Client: The target is the PepSY domain-containing protein from an unclassified Marinobacterium, and the binder is a nanobody. Residues are numbered sequentially along each chain.

Target sequence: MPSNAGENLSQREARELLESGHILSLSELHGRHAETFTGKILDLELERKDGKLIYEFEVLGSDGEVREYYIDAASGELLEEKLED

Starting nanobody: DVQLVESGGGSVQAGGSLRLSCAASGKTIEILYAGWFRQAPGKEREGVAAGFSDSGRTYYADSVKGRFTVSLDNAENTVYLQMNSLKPEDTALYYCAALIEPDDDDSDFRATAYWGQGTQVTVSS

Folding the sequences together gives this model.
Amino acid sequence: MPSNAGENLSQREARELLESGHILSLSELHGRHAETFTGKILDLELERKDGKLIYEFEVLGSDGEVREYYIDAASGELLEEKLED
Amino acid sequence: DVQLVESGGGSVQAGGSLRLSCAASGKTIEILYAGWFRQAPGKEREGVAAGFSDSGRTYYADSVKGRFTVSLDNAENTVYLQMNSLKPEDTALYYCAALIEPDDDDSDFRATAYWGQGTQVTVSS
């Protein structure tokens, strides 16, 4: 069990948040972060951590490196970028 | 588990049309985002077109705008690429890629990328 990870939301919870407008959709996030998404998205998760809803993306960059991006799902703000181990 | 299978490639004269299909195999899945890439001999792979299921929004490379149309059939889990006014420069191996999640309300929300093996398009002058 990861000690520092948030709790992943279910598909039902994610759909409800999207339909109510509490979080941004994938296409809205793509529009705001075009430079980040010039690579290939390998994985996408939605989690709750410290009272925030966070999208976690894994992206394969043109340099061959995989990076994780953490984005506030409500505001679309990029919170953290780090290389994947 | 999930596989993407492209079809619809072939040979055509310049000015002609082709429609590519990419079907995702598997039960209870949802495509969130799907796109088409191509690679010609001696060139790097390039993105061609992409579509989002949540909005219907589409994106195209400048070289294909106005000629190609991507569409997503959520009921059949199939993405299409309609290619009109084809040019010899469009000759390439065309790949589909899709970001897919299991359609299971009680599972964690998680989507993972899948790629197809490609279908050849050849445009003769």
């Amino acid at each position: 069990m990861p000690s520092n990870a948030g709790e992943n939301l279910s598909q039902r919870e994610a759909r409800e948040l999207l339909e109510s407008g509490h979080i941004l959709s994938l296409s809205e996030l793509h529009g705001r972060h075009a430079e980040t998404f010039t690579g290939k998205i390998l994985d996408l998760e939605l989690e709750r951590k410290d009272g925030k809803l966070i999208y976690e993306f894994e992206v394969l960059g043109s340099d061959g490196e995989v990076r994780e991006y953490y984005i506030d799902a409500a505001s679309g703000e990029l919170l953290e970028e780090k290389l994947e181990d | 588990d999930v596989q993407l299978v492209e079809s619809g490639g072939g040979s055509v004269q310049a000015g002609g049309s082709l429609r590519l299909s990419c079907a995702a195999s598997g039960k209870t899945i949802e495509i969130l985002y799907a796109g088409w890439f191509r690679q010609a001999p001696g060139k790097e792979r390039e993105g061609v077109a992409a579509g989002f299921s949540d909005s219907g929004r589409t994106y195209y490379a400048d070289s294909v705008k106005g000629r190609f149309t991507v569409s997503l059939d959520n009921a059949e889990n199939t993405v299409y690429l309609q290619m009109n006014s084809l040019k010899p420069e469009d000759t390439a191996l065309y790949y589909c890629a899709a970001l897919i999640e299991p359609d299971d309300d009680d599972s964690d929300f998680r989507a993972t990328a899948y790629w197809g093996q490609g279908t050849q398009v050849t445009v003769s002058s």

Consultant: The structures and the binding outcomes discussed here are all computed predictions; none of them is a laboratory measurement.

Client: Start with Phe52 to Ser, in the binder's CDR2. The phenylalanine packs against the target's Leu26, Ser27 and His30. In which direction is this substitution predicted to shift affinity?

Consultant: Downward; predicted affinity drops, so the starting design remains the running best. Ser52 keeps only a hydrogen bond to the target's Ser27. Binder Tyr33 moves onto Leu26 and His30, but binder Phe37 loses its packing on Lys40 and binder Asp54 its hydrogen bond to Ser25. The likely reason is size: serine is too small to replace the ring's nonpolar contact.

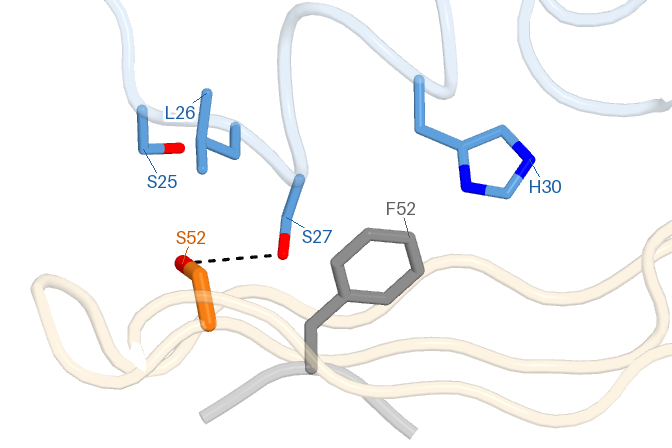
Close-up of Phe52 to Ser, with the old side chain in gray, the new one in orange, and the target's Ser25, Leu26, Ser27 and His30 in blue. Only one of the repeated predictions is pictured each time, with dashes for its possible hydrogen bonds; the description keeps to bonds found in a majority of the models.

Client: Now Phe52 to Tyr, at the same position, where the original ring covers target residues Leu26, Ser27 and His30. Does it raise, lower or preserve predicted binding?

Consultant: It preserves it, so the running best stays as it is. Tyr52 packs on the same three residues and adds a hydrogen bond to His30. Tyrosine keeps the aromatic ring, which probably explains why nothing is lost; the extra hydrogen bond brings no visible predicted gain.

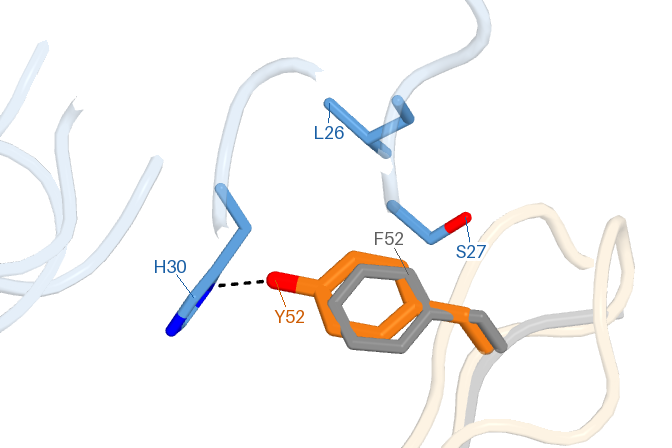
Close-up of Phe52 to Tyr, with the target's Leu26, Ser27 and His30.

Client: Next, a pair in CDR3: Ser107 to Gly with Asp108 to Pro. Ser107 forms a backbone-to-backbone hydrogen bond with the target's Gln11, and Asp108 packs on the target's Asn8. Frankly, is this pair bad news for binding?

Consultant: No, good news: predicted binding rises, and the double variant becomes the running best. Gly107 keeps the backbone pairing. Pro108 still packs on Asn8, and its backbone now hydrogen-bonds to Gln11. Binder Phe109 gains a backbone pairing with the target's Leu46, while a few contacts elsewhere disappear, including Asp54's hydrogen bond to Ser25. Trading a charged aspartate for nonpolar proline may help, but the two substitutions arrive together, so neither can take the credit alone.

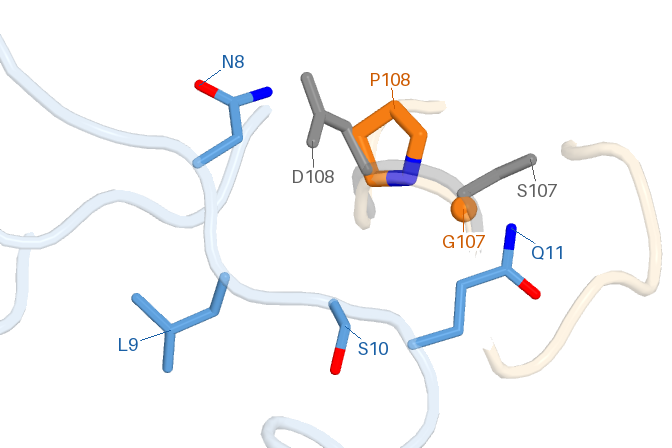
Close-up of Ser107 to Gly and Asp108 to Pro, with the target's Asn8, Leu9, Ser10 and Gln11.

Client: Another pair: Arg57 to Met in CDR2 and Phe109 to Ile in CDR3. Arg57 packs on the target's Ser27 and its side chain hydrogen-bonds to that residue's backbone. Phe109 packs on Gln11, Ala14, Leu44 and Leu46, and its backbone pairs with Leu9 and Leu46. Is complex formation predicted to be favoured or disfavoured?

Consultant: Disfavoured, so the Gly107 and Pro108 design stays the running best. Met57 has only a marginal touch on Ser27 and no hydrogen bond. Ile109 keeps both backbone pairings but loses its contact with Leu44. A nonpolar methionine cannot replace arginine's hydrogen bond, and isoleucine is smaller than phenylalanine. Either loss could contribute, and this variant does not separate them.

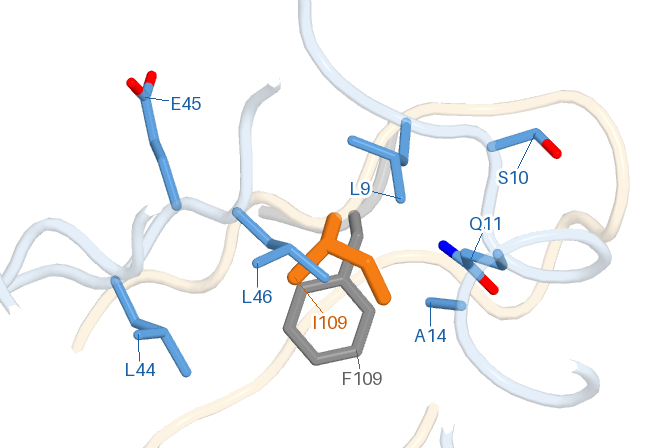
Close-up of Phe109 to Ile, with the target's Leu9, Ser10, Gln11, Ala14, Leu44, Glu45 and Leu46.

Client: Tyr59 to Ile, also in CDR2. The tyrosine packs on the target's His30. How is predicted binding affected?

Consultant: Positively; this variant becomes the running best, now carrying Ile59, Gly107 and Pro108. Yet Ile59 makes only slight contact with His30, less than the tyrosine did. The listed contacts therefore do not explain the gain. What the result does suggest is that an aromatic ring at 59 is not needed.

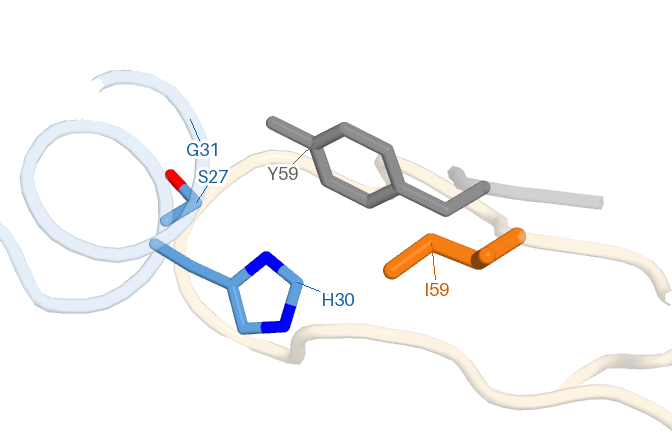
Close-up of Tyr59 to Ile, with the target's Ser27, His30 and Gly31.

Client: Take Tyr33 to Ile, in CDR1. In the running best, this tyrosine only grazes the target's Leu26, His30 and Ile41. Which way is affinity predicted to move?

Consultant: In neither direction; predicted affinity is about unchanged, and the running best is kept. Ile33 grazes Ile41 alone, while the neighbouring binder residue Leu32 now packs on Leu26. The tyrosine contributes little contact here, so there is probably little to lose by replacing it.

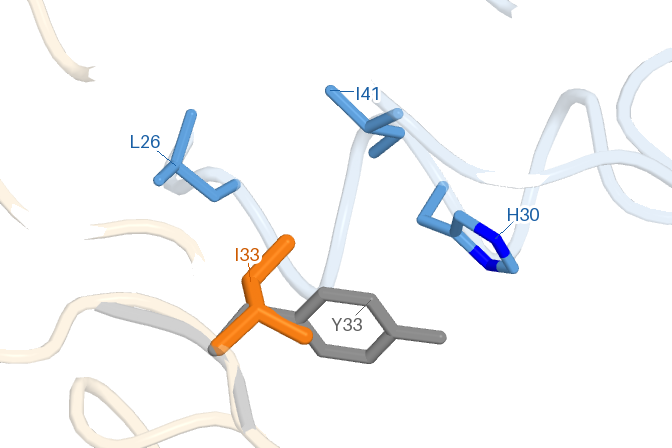
Close-up of Tyr33 to Ile, with the target's Leu26, His30 and Ile41.

Client: Consider Glu101 to Leu, near the start of the acidic stretch in CDR3. The glutamate packs on the target's Gln11. Does the substitution raise, lower or preserve predicted binding?

Consultant: It raises it, and Leu101 joins Ile59, Gly107 and Pro108 in the running best. Leu101 still packs on Gln11, and the backbone of binder Phe109 gains a hydrogen bond to the target's Asn8. Glu101 has no salt bridge to give up, so a likely factor is the removal of one negative charge from a loop already crowded with aspartates.

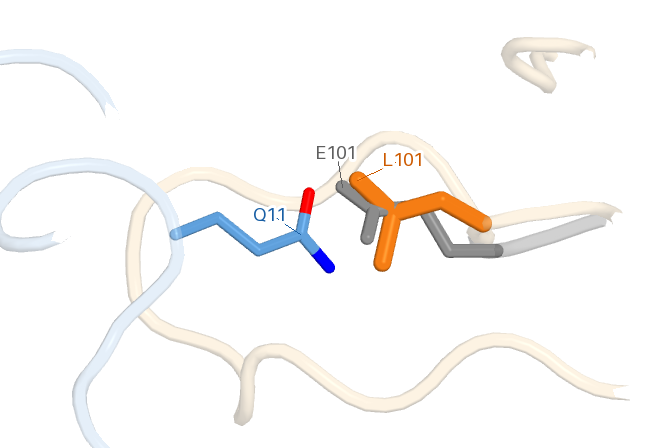
Close-up of Glu101 to Leu, with the target's Gln11.

Client: Asp105 to Pro, in the same loop. The aspartate forms a salt bridge with the target's Arg15, packs on Arg12, and pairs through its backbone with Gln11 and Arg12. Candidly, is losing it bad news for binding?

Consultant: No, it's neutral news: predicted binding is about the same, and the running best does not change. Pro105 keeps the backbone pairings and the packing on Arg12 but cannot form the salt bridge. Binder Glu30 forms one with Arg15 instead, which may offset the lost charge pairing. Binder Trp115 also gains packing on Leu42, while Phe109 loses its contact with Leu44.

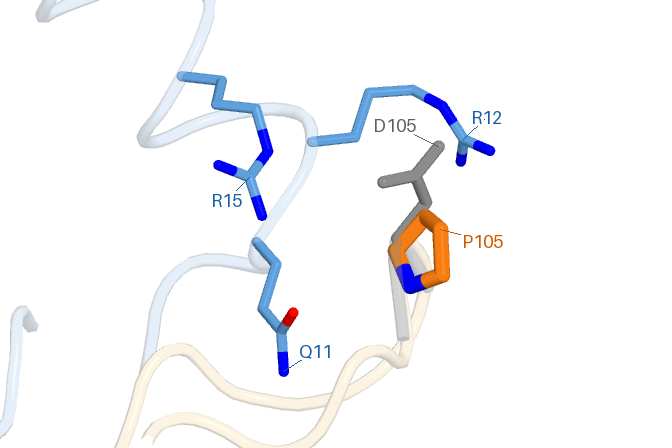
Close-up of Asp105 to Pro, with the target's Gln11, Arg12 and Arg15.

Client: Pro102 to Ala, in CDR3. The proline's backbone hydrogen-bonds to the target's Gln11. Is complex formation favoured or disfavoured by the change?

Consultant: Neither; formation is predicted to be essentially unaffected, and the running best stands. Ala102 makes the same backbone hydrogen bond to Gln11. Since the recorded contact comes from the backbone, the identity of the side chain probably matters little.

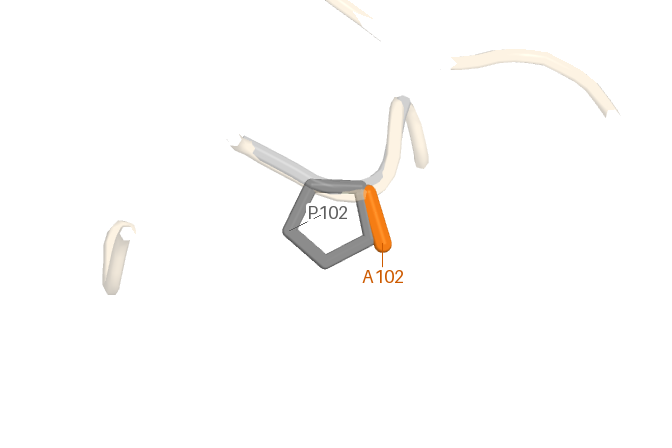
Close-up of Pro102 to Ala, where no target residue is close enough to be drawn.

Client: What about Arg110 to His, further along CDR3? The arginine packs on the target's Asp43 and Glu45 and forms salt bridges with both. How is predicted binding affected?

Consultant: It isn't, really; the prediction is about level, and Arg110 stays in the running best. His110 still packs on both acidic residues and hydrogen-bonds to Asp43, though the salt bridges are gone and binder Thr112 loses its own hydrogen bond to Asp43. Histidine's polar side chain can still suit this acidic patch, which may be why the swap is tolerated.

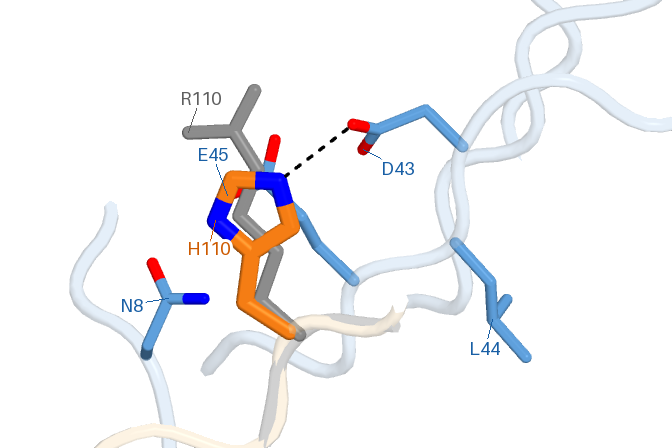
Close-up of Arg110 to His, with the target's Asn8, Asp43, Leu44 and Glu45.

Client: A pair again: Tyr33 to Phe in CDR1 and Gly107 to Glu in CDR3. In the current running best, Tyr33 packs on the target's Ile41, and Gly107 pairs backbone to backbone with Gln11. Does predicted affinity go up or down?

Consultant: Neither; it is expected to stay about where it is, and the running best keeps Tyr33 and Gly107. Phe33 has only a faint contact with Leu26. Glu107 retains the backbone pairing with Gln11, although Phe109's backbone hydrogen bond to Asn8 is lost. The retained pairing is consistent with a level result, but a joint test could hide small opposing effects.

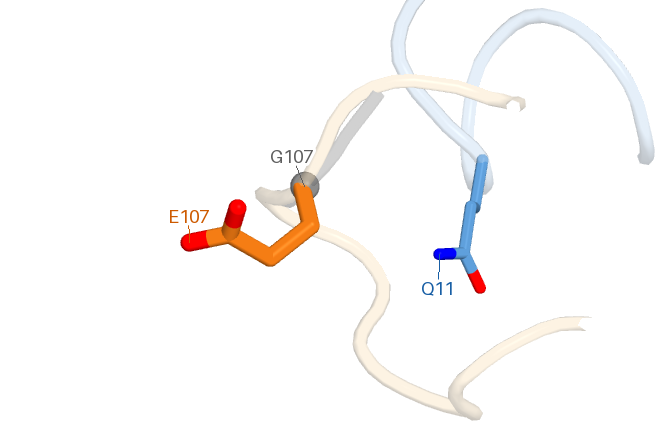
Close-up of Gly107 to Glu, with the target's Gln11.

Client: Ala113 to Phe, at the end of CDR3. The alanine packs on the target's Leu42 and pairs with it backbone to backbone. Does the larger residue raise, lower or preserve binding?

Consultant: It lowers it, by prediction, so Ala113 remains in the running best. Phe113 keeps the pairing and packs on both Ile41 and Leu42. However, binder Tyr33 loses its contact with Ile41, Phe37 its packing on Lys40, and Thr112 its hydrogen bond to Asp43. The likely reason is bulk: the large ring adds contact of its own but appears to disturb its neighbours.

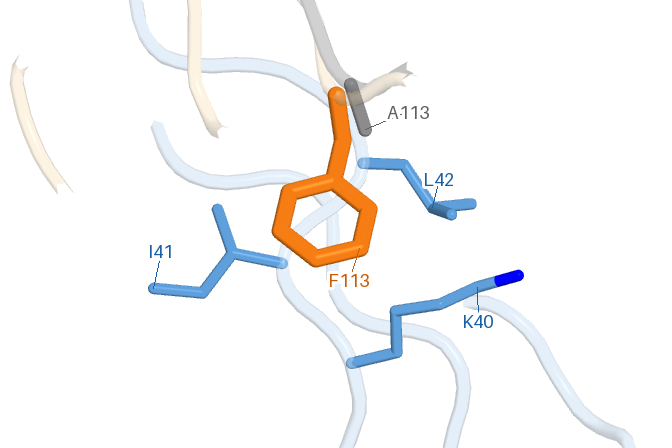
Close-up of Ala113 to Phe, with the target's Lys40, Ile41 and Leu42.

Client: Two more CDR3 changes together: Leu99 to Trp and Phe109 to Tyr. Leu99 packs on the target's Ile41 and Leu44. Phe109 packs on Gln11, Ala14, Leu44 and Leu46, and its backbone bonds to Asn8, Leu9 and Leu46. Is this bad news for binding?

Consultant: Yes, binding suffers badly in the prediction, and the running best is unchanged. Trp99 packs on Ile41 and hydrogen-bonds to its backbone, but no longer reaches Leu44. Tyr109 also loses Leu44, along with the backbone bond to Asn8. The same three neighbouring contacts vanish as with Phe113. Tryptophan's bulk and tyrosine's added polarity in a largely nonpolar area are both plausible causes, and the pair cannot tell them apart.

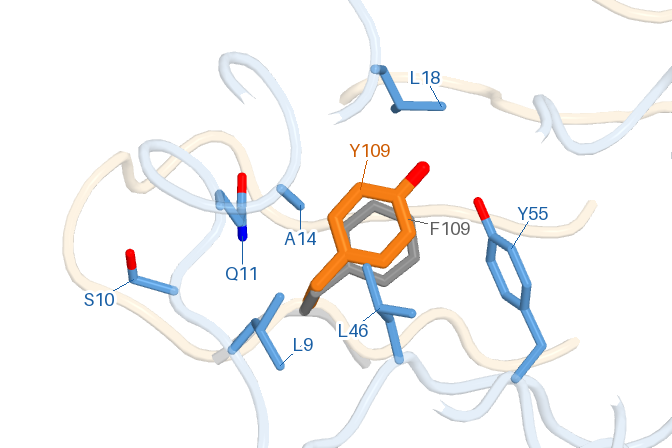
Close-up of Phe109 to Tyr, with the target's Leu9, Ser10, Gln11, Ala14, Leu18, Leu46 and Tyr55.

Client: Back to position 105, with Asp105 to Asn. The aspartate's links are the salt bridge to target Arg15, packing on Arg12, and backbone pairing with Gln11 and Arg12. Is the complex predicted to be favoured or disfavoured?

Consultant: Neither; formation is predicted to be about the same, so Asp105 stays in the running best. Asn105 keeps the packing and the backbone pairings, and replaces the salt bridge with a hydrogen bond to Arg15. Asparagine is uncharged but still polar, which probably suffices here.

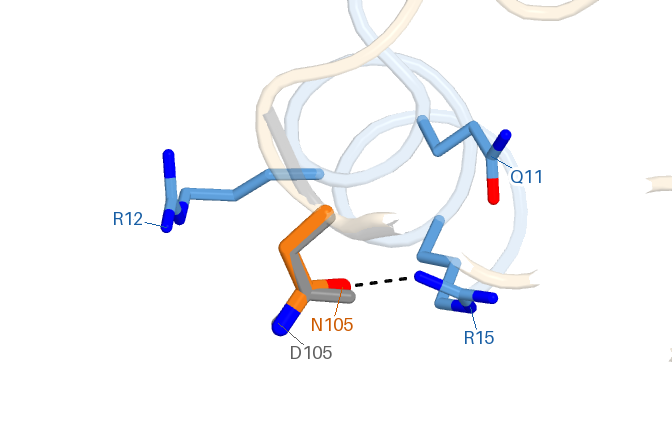
Close-up of Asp105 to Asn, with the target's Gln11, Arg12 and Arg15.

Client: And Pro102 to Asn? As before, the proline's recorded contact is its backbone hydrogen bond to the target's Gln11. How does predicted binding respond?

Consultant: Hardly at all, so the running best is retained. Asn102 keeps that backbone bond, although Phe109's backbone bond to Asn8 disappears. As with alanine, the side chain at 102 seems to matter little: a polar one fares much like a nonpolar one.

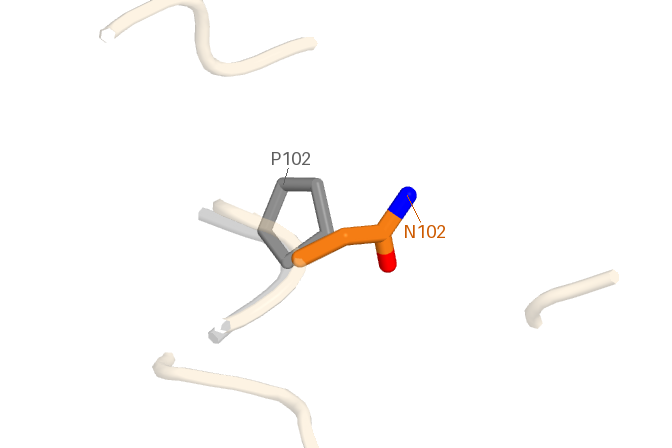
Close-up of Pro102 to Asn, where no target residue is close enough to be drawn.

Client: Thr112 to His, in CDR3. The threonine hydrogen-bonds to the target's Asp43. Upward or downward for affinity?

Consultant: Neither; predicted affinity is about unchanged, and Thr112 stays. His112 also hydrogen-bonds to Asp43, while binder Arg57 loses its hydrogen bond to His30. Both side chains are polar enough to serve the acidic Asp43, which likely accounts for the tie.

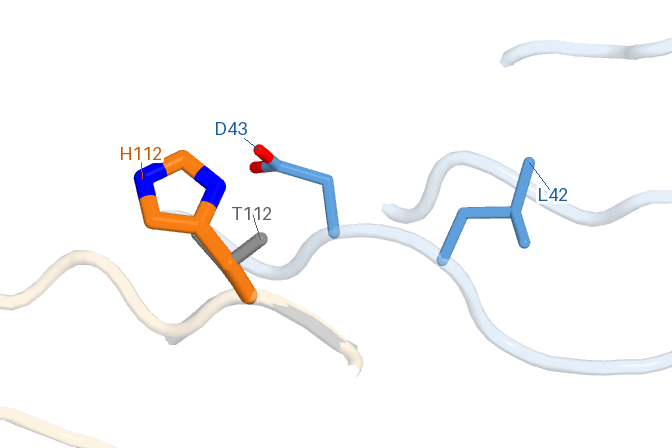
Close-up of Thr112 to His, with the target's Leu42 and Asp43.

Client: Which design is the overall best, then?

Consultant: The one carrying Tyr59 to Ile, Glu101 to Leu, Ser107 to Gly and Asp108 to Pro. It is predicted to bind far better than the start, though its modelled interface earns only moderate confidence.

Final nanobody: DVQLVESGGGSVQAGGSLRLSCAASGKTIEILYAGWFRQAPGKEREGVAAGFSDSGRTIYADSVKGRFTVSLDNAENTVYLQMNSLKPEDTALYYCAALILPDDDDGPFRATAYWGQGTQVTVSS

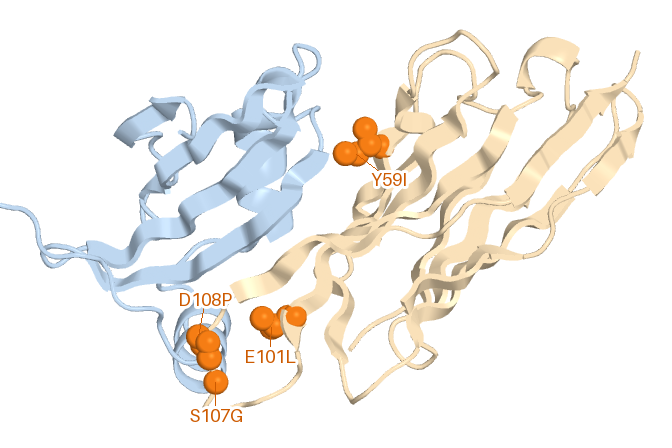
The whole final complex, with the target in pale blue, the binder in pale orange, and the side chains that differ from the start as orange spheres.

Client: So what does this target want from a binder?

Consultant: The predictions favor a CDR3 that runs along the target, pairing its backbone with Leu9, Gln11, Arg12, Leu42, Leu44 and Leu46. At its centre, Phe109 fills a largely nonpolar area. Both variants that change it fare worse, but each also changes another residue, so keeping phenylalanine is prudent rather than proven.

In CDR2, position 52 favors an aromatic ring over Leu26, Ser27 and His30: tyrosine matches phenylalanine, and serine does not. Position 59 does better with isoleucine than tyrosine, for reasons the contacts leave open.

Charge needs placing with care. Acidic Asp105 and Asp106 face the target's Arg12 and Arg15, yet 105 tolerates asparagine or proline, so its salt bridge looks dispensable. Asp106 is never varied. Opposite the acidic Asp43 and Glu45, position 110 accepts arginine or histidine, and 112, beside Asp43, accepts threonine or histidine. An acid without a charge partner is a good candidate for replacement, as leucine at 101 suggests. Glycine and proline at 107 and 108 help as a pair.

Positions 33 and 102 look permissive. What to avoid is a small polar residue at 52 and a bulky ring at 113, where small alanine is preferred. Tryptophan at 99 is also suspect, though it is only tested alongside a change at 109.